The target is a probable butyrate kinase from Spirochaetota: MRVQNNEERQAEMKSETNASPSRFLVINPGSTSTKAAIYRGSSQWELEEEAQASLDHNGNISSMEPIDQLEPRLQAVERFLEEHDSSGLRAVAGRGGLTRPLEAGSYGINDGMIRDLSSARYGNHASNLGALMARRIAEQRKIPSLIADPVGVDQFEPPARYSGWPGLERKCQLHALNMRSVAREAARDMGGVMEDFNFIIAHLGGGISIGPMTGGRIIDVNNAMDGGPFSPQRCGTLPLTGLIDICFSGEYRSAGELKKALTRTGGLNAYLGTDDAREVIRRIKDGDENAQSVYRAMAYQISKEIGAMAAVLKGRVDAIILTGGLPRPPLSDWIAEHCSWIAGIRIYPGEMELLALARAAARHVFDGEVLLDY

The starting binder is a 70-residue minibinder: MKGAEVEILEKDGKTRMIVRLKRSDLKELARMLEGLGIRDYTVYVNPEDKSKVIALVNLTDNLRRLREER

Folding the sequences together gives this model.
């Protein structure tokens, strides 16, 4: 076999592999901006981000009803594509919006989905525009469009729906896209696919969602807006009778006012005057005993939730996965103190929603993963 | 695991092994730890270079248990 110089090898590789490069556009609309990225690669594990932008929208646009923002936002994404190499685009993936409850997976963007999101049937939010933009761009280029693991994913086992009070069901709301993406990544690191393992997955970010996975299904989870551990901004589970007393105290003028207080100014913010975990860690390092006590209490509540999810899996846990922006020392150390007897802990820091969408598109294109029908 | 960096730390009555290794070698490390009966470890994926991991292995209880089983 001949030895080639570097320039000859690179030319041969480009001629053999880049004759038809594979790229993926991913779109994640937020309330005031749209994140977009272009990925290039040959498999879900070999994707490189070639471009990424947060496309900020001015106040005139962001003050409109979400559906009326579609055309300006779409134009911004099209300009992004024109400014970057978009040759070989194979699929467009959008961040899924507010849909009916769904099985986990990747969905083709069909007319029924467009109708539900356009009319805001299940809720009115800018995230609904992700699928609409993805389909418009993909149709123009005659390539697939998809969403993956949208917020509507609901794989609860029947016992998980009981609260203890008829008419008040527990609701499945979780960071499905990120949690499932990290589970796939962890399973790969363990030499298998996520369906082979039992995991406890803790998404530790602005909201905290902790759920057990078995057979690739997340079968229980705390609703980060309505219970579980307290978090930077959210109160988590409260003592029931104390909450009732607050409701009738006259301190709050409406249910809406109290709900906002408990979910936006609760948790670390309520105890410490900040929802910035980096600031809390700085105070702890500076000897602030109150900051340490509160932050340790958060770790304690996270650990209790992990233990509860271990019981759901009957103690058969292959790994505890911590992800999101929070799992670093001292929080991660404190969780490990409580939980390492359950299983080894694997920390995948950050939240990689754009990459998760690109990987879903790559699985469809390269591995033939079926797009589910909405 | 060629190129793995290992550091042993003893602090406050605890013994920890810090292993810095390629992510591609993680499966091998996990097999070795399992074969030694070591389950108390945490793997941290480096957010700035995802080809690298740090394994934090708590040896305190495992060393105590191994001595008692002899």
């Amino acid at each position: 076999m001949r030895v080639q110089n570097n320039e000859e090898r690179q030319a041969e590789m480009k001629s053999e592999t880049n004759a038809s490069p594979s790229r993926f556009l991913v779109i994640n609309p937020g309330s005031t901006s749209t994140k977009a990225a272009i990925y290039r690669g040959s498999s879900q594990w070999e994707l490189e981000e070639e471009a990424q932008a947060s496309l900020d929208h001015n106040g005139n646009i962001s003050s409109m009803e979400p559906i009326d923002q579609l055309e300006p936002r779409l134009q911004a994404v099209e300009r992004f594509l024109e400014e970057h190499d978009s040759s070989g685009l194979r699929a467009v993936a959008g961040r899924g919006g507010l849909t009916r409850p769904l099985e986990a997976g990747s969905y083709g963007i069909n007319d029924g989905m467009i109708r539900d999101l356009s009319s805001a049937r299940y809720g009115n939010h800018a995230s609904n525009l992700g699928a609409l933009m993805a389909r418009r761009i993909a149709e123009q280029r005659k390539i697939p469009s998809l969403i993956a693991d949208p917020v509507g994913v609901d794989q609860f086992e029947p016992p998980a729906r009981y609260s203890g009070w008829p008419g008040l069901e527990r609701k499945c709301q979780l960071h499905a896209l990120n949690m499932r993406s990290v589970a796939r990544e962890a399973a790969r690191d363990m030499g298998g696919v996520m369906e082979d393992f039992n995991f406890i997955i803790a998404h530790l970010g602005g909201g905290i969602s902790i759920g057990p996975m078995t057979g690739g299904r997340i079968i229980d989870v705390n609703n980060a807006m309505d219970g579980g551990p307290f978090s930077p901004q959210r109160c988590g589970t409260l003592p029931l009778t104390g909450l009732i007393d607050i409701c009738f105290s006259g301190e709050y003028r409406s249910a809406g006012e109290l709900k906002k207080a408990l979910t936006r100014t609760g948790g670390l913010n309520a105890y410490l005057g900040t929802d910035d975990a980096r600031e809390v860690i700085r105070r702890i390092k500076d000897g602030d005993e109150n900051a340490q006590s509160v932050y340790r209490a958060m770790a304690y509540q996270i650990s209790k939730e992990i233990g509860a999810m271990a019981a759901v899996l009957k103690g058969r846990v292959d790994a505890i996965i911590l992800t999101g922006g929070l799992p670093r020392p001292p929080l991660s150390d404190w969780i490990a103190e409580h939980c390492s007897w359950i299983a080894g802990i694997r920390i995948y820091p950050g939240e990689m929603e754009l990459l998760a969408l690109a990987r879903a598109a790559a699985r469809h294109v390269f591995d033939g993963e079926v797009l589910l029908d909405y | 695991m060629k190129g793995a960096e290992v550091e042993i730390l003893e602090k406050d009555g605890k013994t920890r092994m810090i292993v810095r290794l390629k992510r591609s070698d993680l499966k091998e490390l996990a097999r070795m730890l399992e074969g030694l009966g070591i389950r108390d470890y945490t793997v941290y994926v480096n957010p700035e270079d995802k080809s690298k991991v740090i394994a934090l292995v708590n040896l305190t209880d495992n060393l105590r248990r191994l001595r008692e089983e002899r």

The site centres on a target strand, Ile345 to Tyr348, flanked by helices carrying Glu185 and Asp189 on one hand and Asp333 to Ser340 on the other. The binder's third strand pairs with this strand, while its first helix lies by Glu185 and Asp189. Residues numbered up to 70 below are the binder's, and all higher numbers are the target's. Every structure and outcome here is a model's prediction, untested by experiment.

## Design 1: Lys14→Ile, Arg23→Leu

Lys14 has no steady target contact, while Arg23, in the first helix, forms salt bridges with Glu185 and Asp189. The design comes out far behind the start in the prediction. No reliable pose emerges, but losing the positive charge beside two carboxylates is the likely cause.

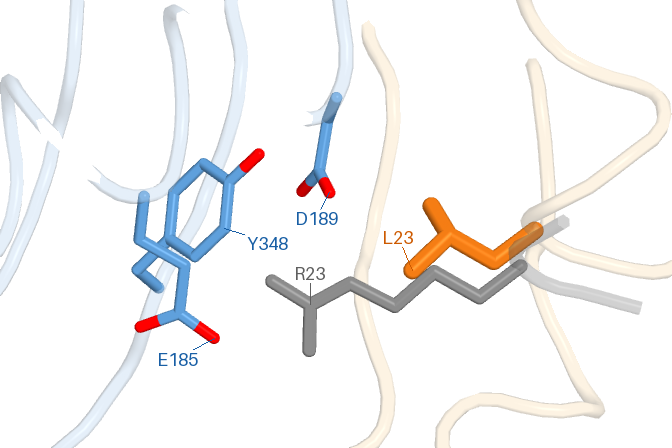
Arg23→Leu near Glu185, Asp189 and Tyr348, with the old side chain gray, the new one orange and target residues blue. Only one of the repeated predictions is pictured each time, with dashes for its possible hydrogen bonds; some don't hold up in repeat predictions, and the text doesn't count them.

## Design 2: Leu26→Ala, Arg39→Lys, Asp40→Ser, Lys50→Tyr

Helical Leu26 rests against Asp189. In the loops, Asp40 hydrogen-bonds to Ser340, Arg39 grazes that region, and Lys50 brushes Met352. Predicted binding is essentially unchanged, and the start remains the parent sequence. The Ser340 bond goes, but Lys39 makes a backbone hydrogen bond with Gly344 and Tyr50 leans on Met352, so gains may offset losses.

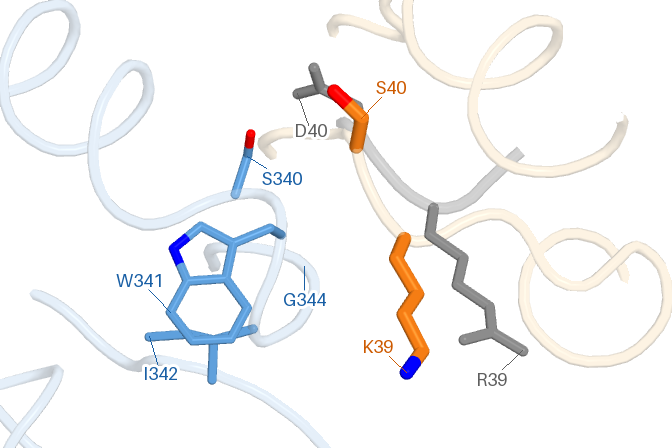
Arg39→Lys and Asp40→Ser beside target Ser340 and Gly344.

## Design 3: Ala30→Val, Val43→Ile

Ala30, in the first helix, just reaches Arg346, and Val43 pairs through its backbone with Ile345 and Ile347. Predicted binding is greatly improved, and this becomes the parent sequence. Ile43 keeps the pairing and adds packing against Arg346, while Val30 remains marginal. The extra carbon on a strand-favoring, beta-branched side chain may explain the gain, though neither mutation is tested alone.

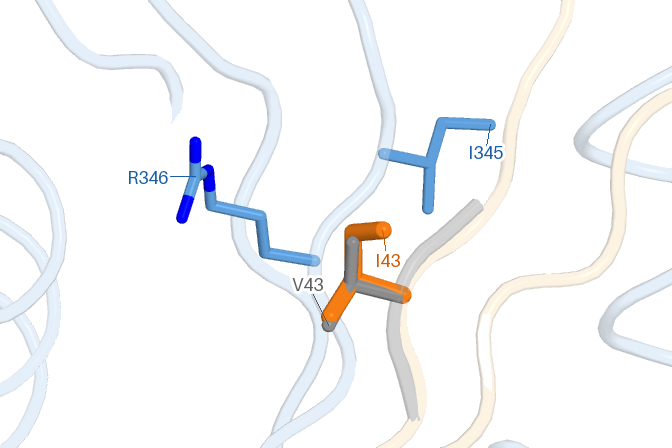
Val43→Ile with target Ile345 and Arg346.

## Design 4: Lys27→Glu, Val30→Leu

Lys27 lies against Gly191, and Val30, a helical turn away, skims Arg346. By the model, this design is less likely to bind than its parent. Both new side chains reach Met190, and Arg23 shifts its packing from Glu185 to Asp189. That shift, or added negative charge near an acidic helix, may outweigh the new contacts.

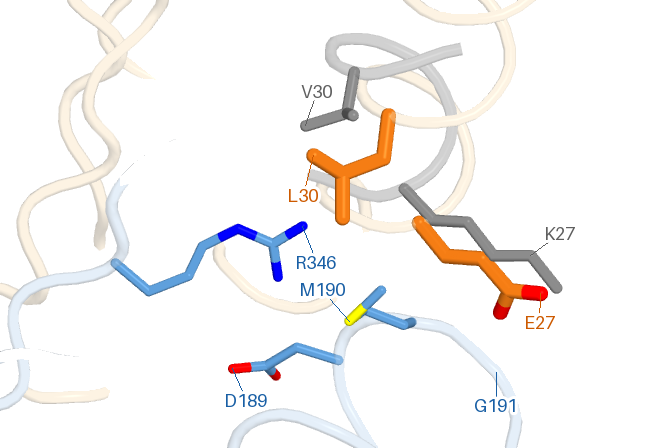
Lys27→Glu and Val30→Leu near target Met190, Gly191 and Arg346.

## Design 5: Arg23→Trp, Thr42→Met

Arg23 bridges Glu185 and Asp189, while Thr42 sits against Ile345 and Ile347. The pair is predicted to be severely damaging, and the model cannot place the binder with confidence. Tryptophan cannot form salt bridges, which may be reason enough, so methionine's effect stays unknown.

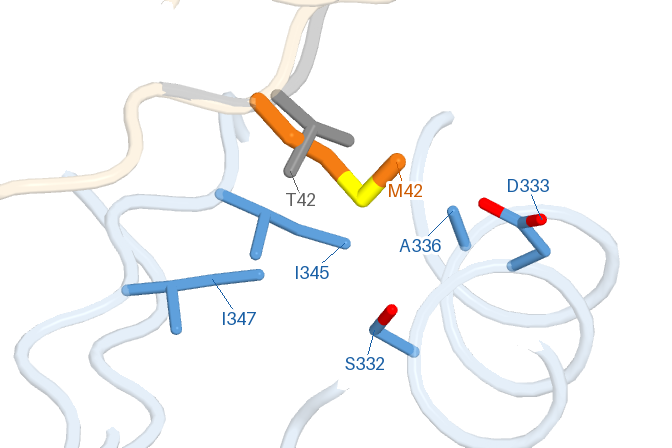
Thr42→Met among target Ala336, Ile345 and Ile347.

## Design 6: Leu26→Tyr, Arg39→Tyr, Asp40→Asn, Val45→Leu

Leu26 and Arg39 touch the target only lightly. Asp40 bonds to Ser340, and Val45 pairs with Ile347 while contacting Tyr348. Predicted binding is sharply reduced, with no dependable pose to inspect. Leucine may suit the paired strand less well than valine, or the tyrosines may crowd the interface.

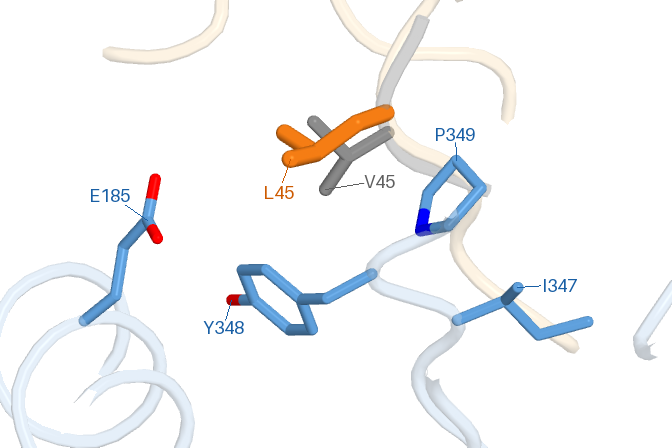
Val45→Leu beside target Ile347, Tyr348 and Pro349.

## Design 7: Lys14→Arg, Arg16→Val, Asp40→Asn, Ile43→Phe

On the parent's second strand, Lys14 forms a salt bridge with Glu337 and Arg16 grazes Asp333. Asp40 bonds to Ser340, and Ile43 presses on Arg346. This design comes out behind in the prediction. Asn40 and Phe43 keep the main contacts, but Arg14 loses the bridge and Val16 has no steady partner. Weaker attraction to these acids may contribute, as may phenylalanine's shape.

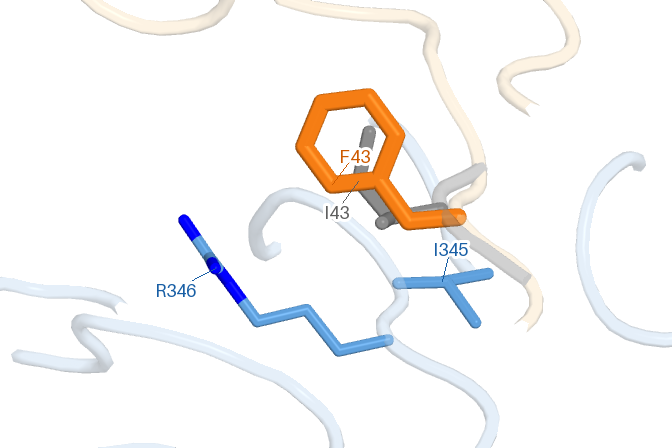
Ile43→Phe with target Ile345 and Arg346.

## Design 8: Leu9→Glu, Tyr41→Ile

Leu9, in the first strand, has no lasting target contact. Tyr41 rests on Gly344 and pairs with Ile345. The mutations are predicted to be advantageous, and both join the parent sequence. Ile41 keeps only the backbone pairing, Glu9 gains no partner, and Asp40 loses its Ser340 bond, so contacts do not explain the gain. Isoleucine's preference for strands might.

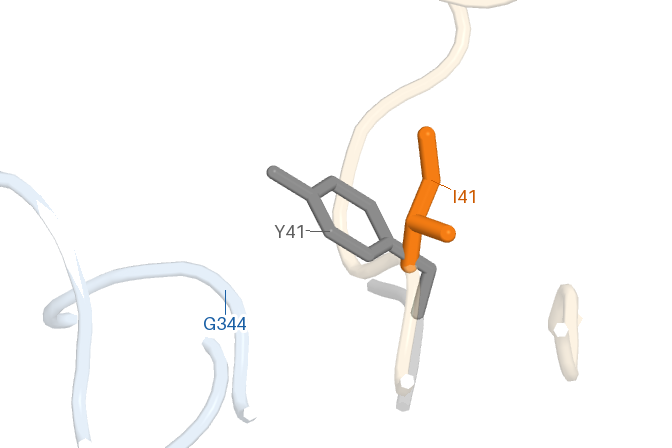
Tyr41→Ile beside target Gly344.

## Design 9: Ile43→Leu, Lys50→Met

Ile43 pairs with the target strand and contacts Arg346, while Lys50 lies against Met352. The model finds this design far less likely to bind and gives no trustworthy pose. Moving the side chain's branch point may unsettle the strand, although the lost lysine could also matter.

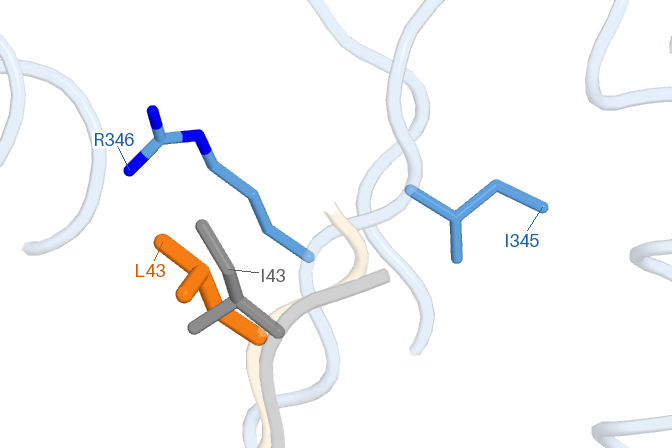
Ile43→Leu with target Ile345 and Arg346.

## Design 10: Ile43→Leu, Tyr44→His

Ile43 meets Arg346, and Tyr44, on the strand's other face, covers Ile347 and Pro349. The prediction puts this design far behind its parent. Leu43 retains isoleucine's contacts, whereas the smaller His44 loses Pro349. That loss is a plausible cause, but leucine is shared with the previous design and also remains suspect.

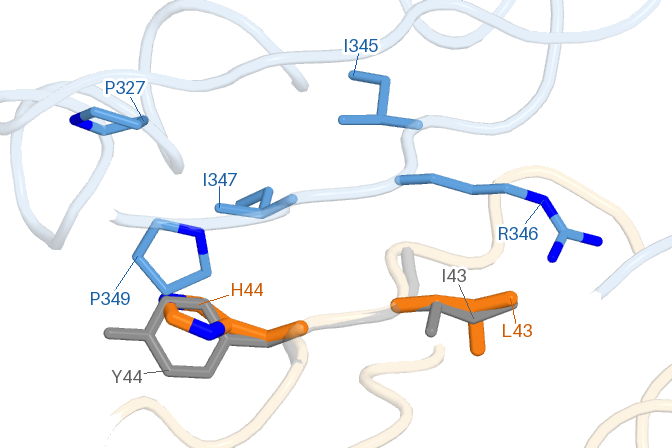
Ile43→Leu and Tyr44→His near target Arg346, Ile347 and Pro349.

## Design 11: Arg23→Ile, Val45→Ser

Arg23 holds Glu185 and Asp189, and Val45 sits against Tyr348. Predicted binding is greatly reduced, and the binder's placement is uncertain. The design probably suffers from giving up both a charge and a nonpolar strand residue.

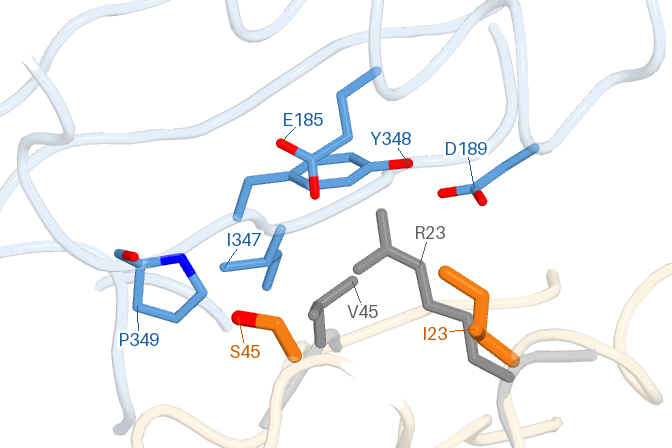
Arg23→Ile and Val45→Ser, laid onto the parent's pose, near target Glu185, Asp189 and Tyr348.

## Design 12: Lys22→Glu, Leu26→Ala, Gly35→Ala, Asn62→Tyr

Leu26 brushes Arg346, and the other three have no steady target contact. The design comes out ahead in the prediction and becomes the parent sequence. None of the new residues engages the target, but Lys27 gains Met190 and Asp40 recovers its Ser340 bond. The benefit seems indirect, perhaps from alanine steadying the first helix in place of glycine.

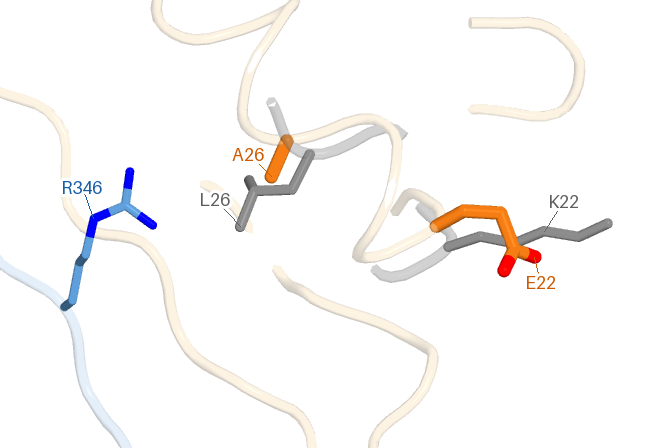
Leu26→Ala and Lys22→Glu, shown with target Arg346.

## Design 13: Arg23→Lys, Ile43→Trp

Arg23 bridges the acidic pair, and Ile43 lies against Arg346. Together, the mutations are predicted to be highly damaging. Lys23 keeps the salt bridges and Trp43 keeps the pairing and packing, so these contacts offer little explanation. Elsewhere, Lys27 loses Met190 and Lys50 approaches the like-charged Arg359, suggesting that tryptophan's bulk or lysine's shorter reach shifts the binder.

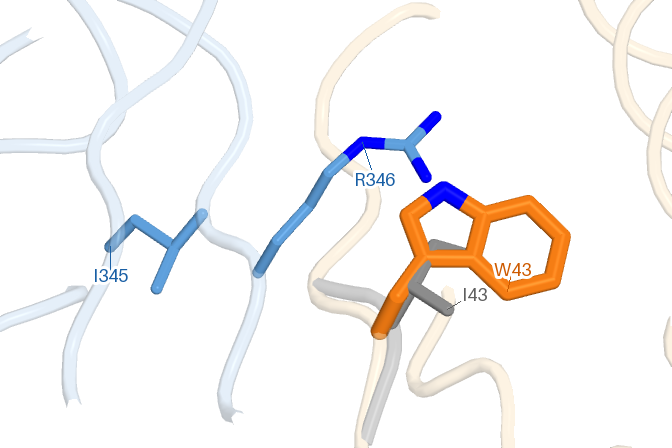
Ile43→Trp with target Ile345 and Arg346.

## Design 14: Arg23→Asp, Val30→Glu, Arg39→Met, Pro47→Ser

Arg23 engages Glu185 and Asp189, Val30 and Arg39 make glancing contacts, and loop residue Pro47 rests on Pro349. By the model, binding is much less likely. Asp23 and Glu30 form salt bridges with Arg346, and Ser47 bonds to Glu185. However, Asp23 sits close to Asp189 and Tyr44 leaves Pro349, so repulsion and lost packing probably outweigh the new polar contacts.

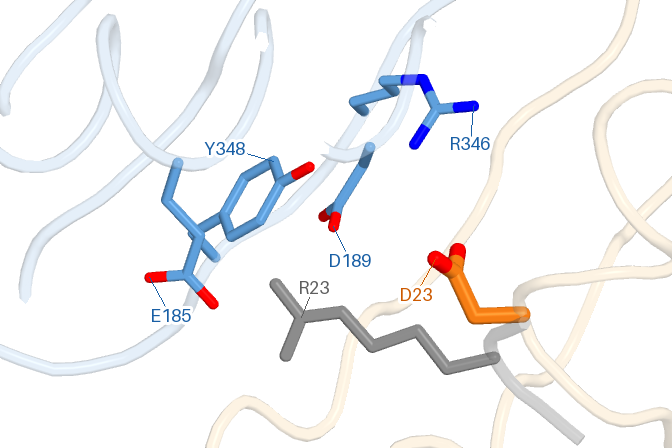
Arg23→Asp among target Glu185, Asp189 and Arg346.

## Design 15: Arg23→Pro, Tyr44→Arg

Arg23 links the first helix to the acidic pair, and Tyr44 lies over Ile347 and Pro349. The design falls far behind in the prediction, without a credible pose. Proline removes the charge and may distort the helix, while arginine is probably a poor match for the nonpolar patch.

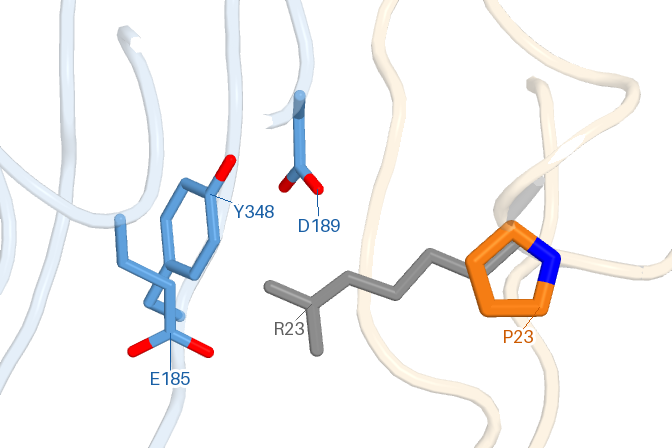
Arg23→Pro, laid onto the parent's pose, near target Glu185 and Asp189.

## Design 16: Lys14→Thr, Arg23→Thr, Ile41→Met, Tyr44→Glu

Lys14 grazes Glu337, Arg23 makes its salt bridges, Ile41 pairs with Ile345, and Tyr44 covers Ile347 and Pro349. Predicted binding is strongly reduced, and the model settles on no clear arrangement. Losing the arginine and putting a carboxylate over nonpolar residues are the likeliest causes.

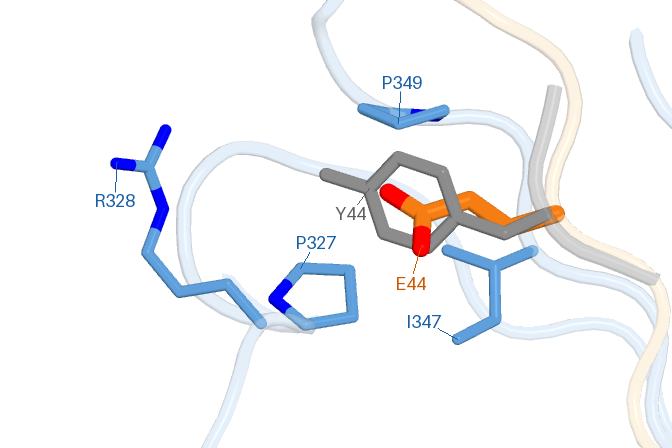
Tyr44→Glu near target Pro327, Ile347 and Pro349.

## The best design and what the target favors

Design 12 is the best overall, far ahead of the start in the prediction: MKGAEVEIEEKDGKTRMIVRLERSDAKELVRMLEALGIRDITIYVNPEDKSKVIALVNLTDYLRRLREER

It carries Leu9→Glu, Lys22→Glu, Leu26→Ala, Ala30→Val, Gly35→Ala, Tyr41→Ile, Val43→Ile and Asn62→Tyr.

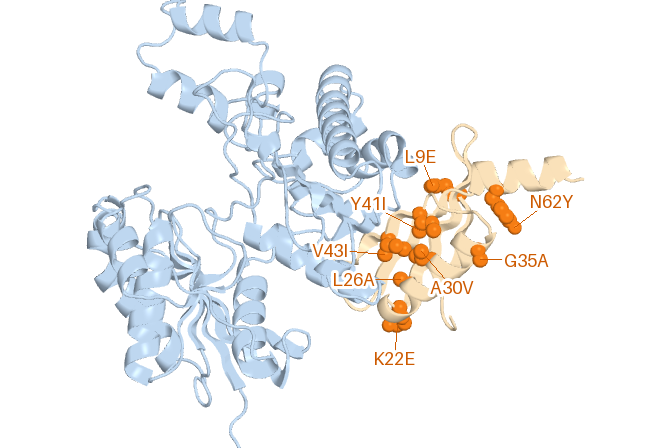
The final complex, with the target pale blue, the binder pale orange and side chains that differ from the start as orange spheres.

The predictions favor a binder strand, residues 41 to 45, whose backbone pairs with target Ile345 and Ile347. Beta-branched residues suit it: Ile41, Thr42, Ile43 against Arg346, and Val45 against Tyr348. Tyr44 supplies a large ring over Ile347 and Pro349, with Pro47 alongside. They also favor arginine at 23, facing Glu185 and Asp189, since every design replacing it falls far behind, even with lysine. Around this core, Arg16 forms a salt bridge with Asp333, Lys27 contacts Met190 and Gly191, and Asp40 makes an apparently dispensable bond to Ser340.

The model disfavors designs with leucine or aromatics at 43, histidine or charged residues at 44, leucine or serine at 45, or acids at 23 and 27. Because every design combines mutations, each of these single-position preferences is an inference.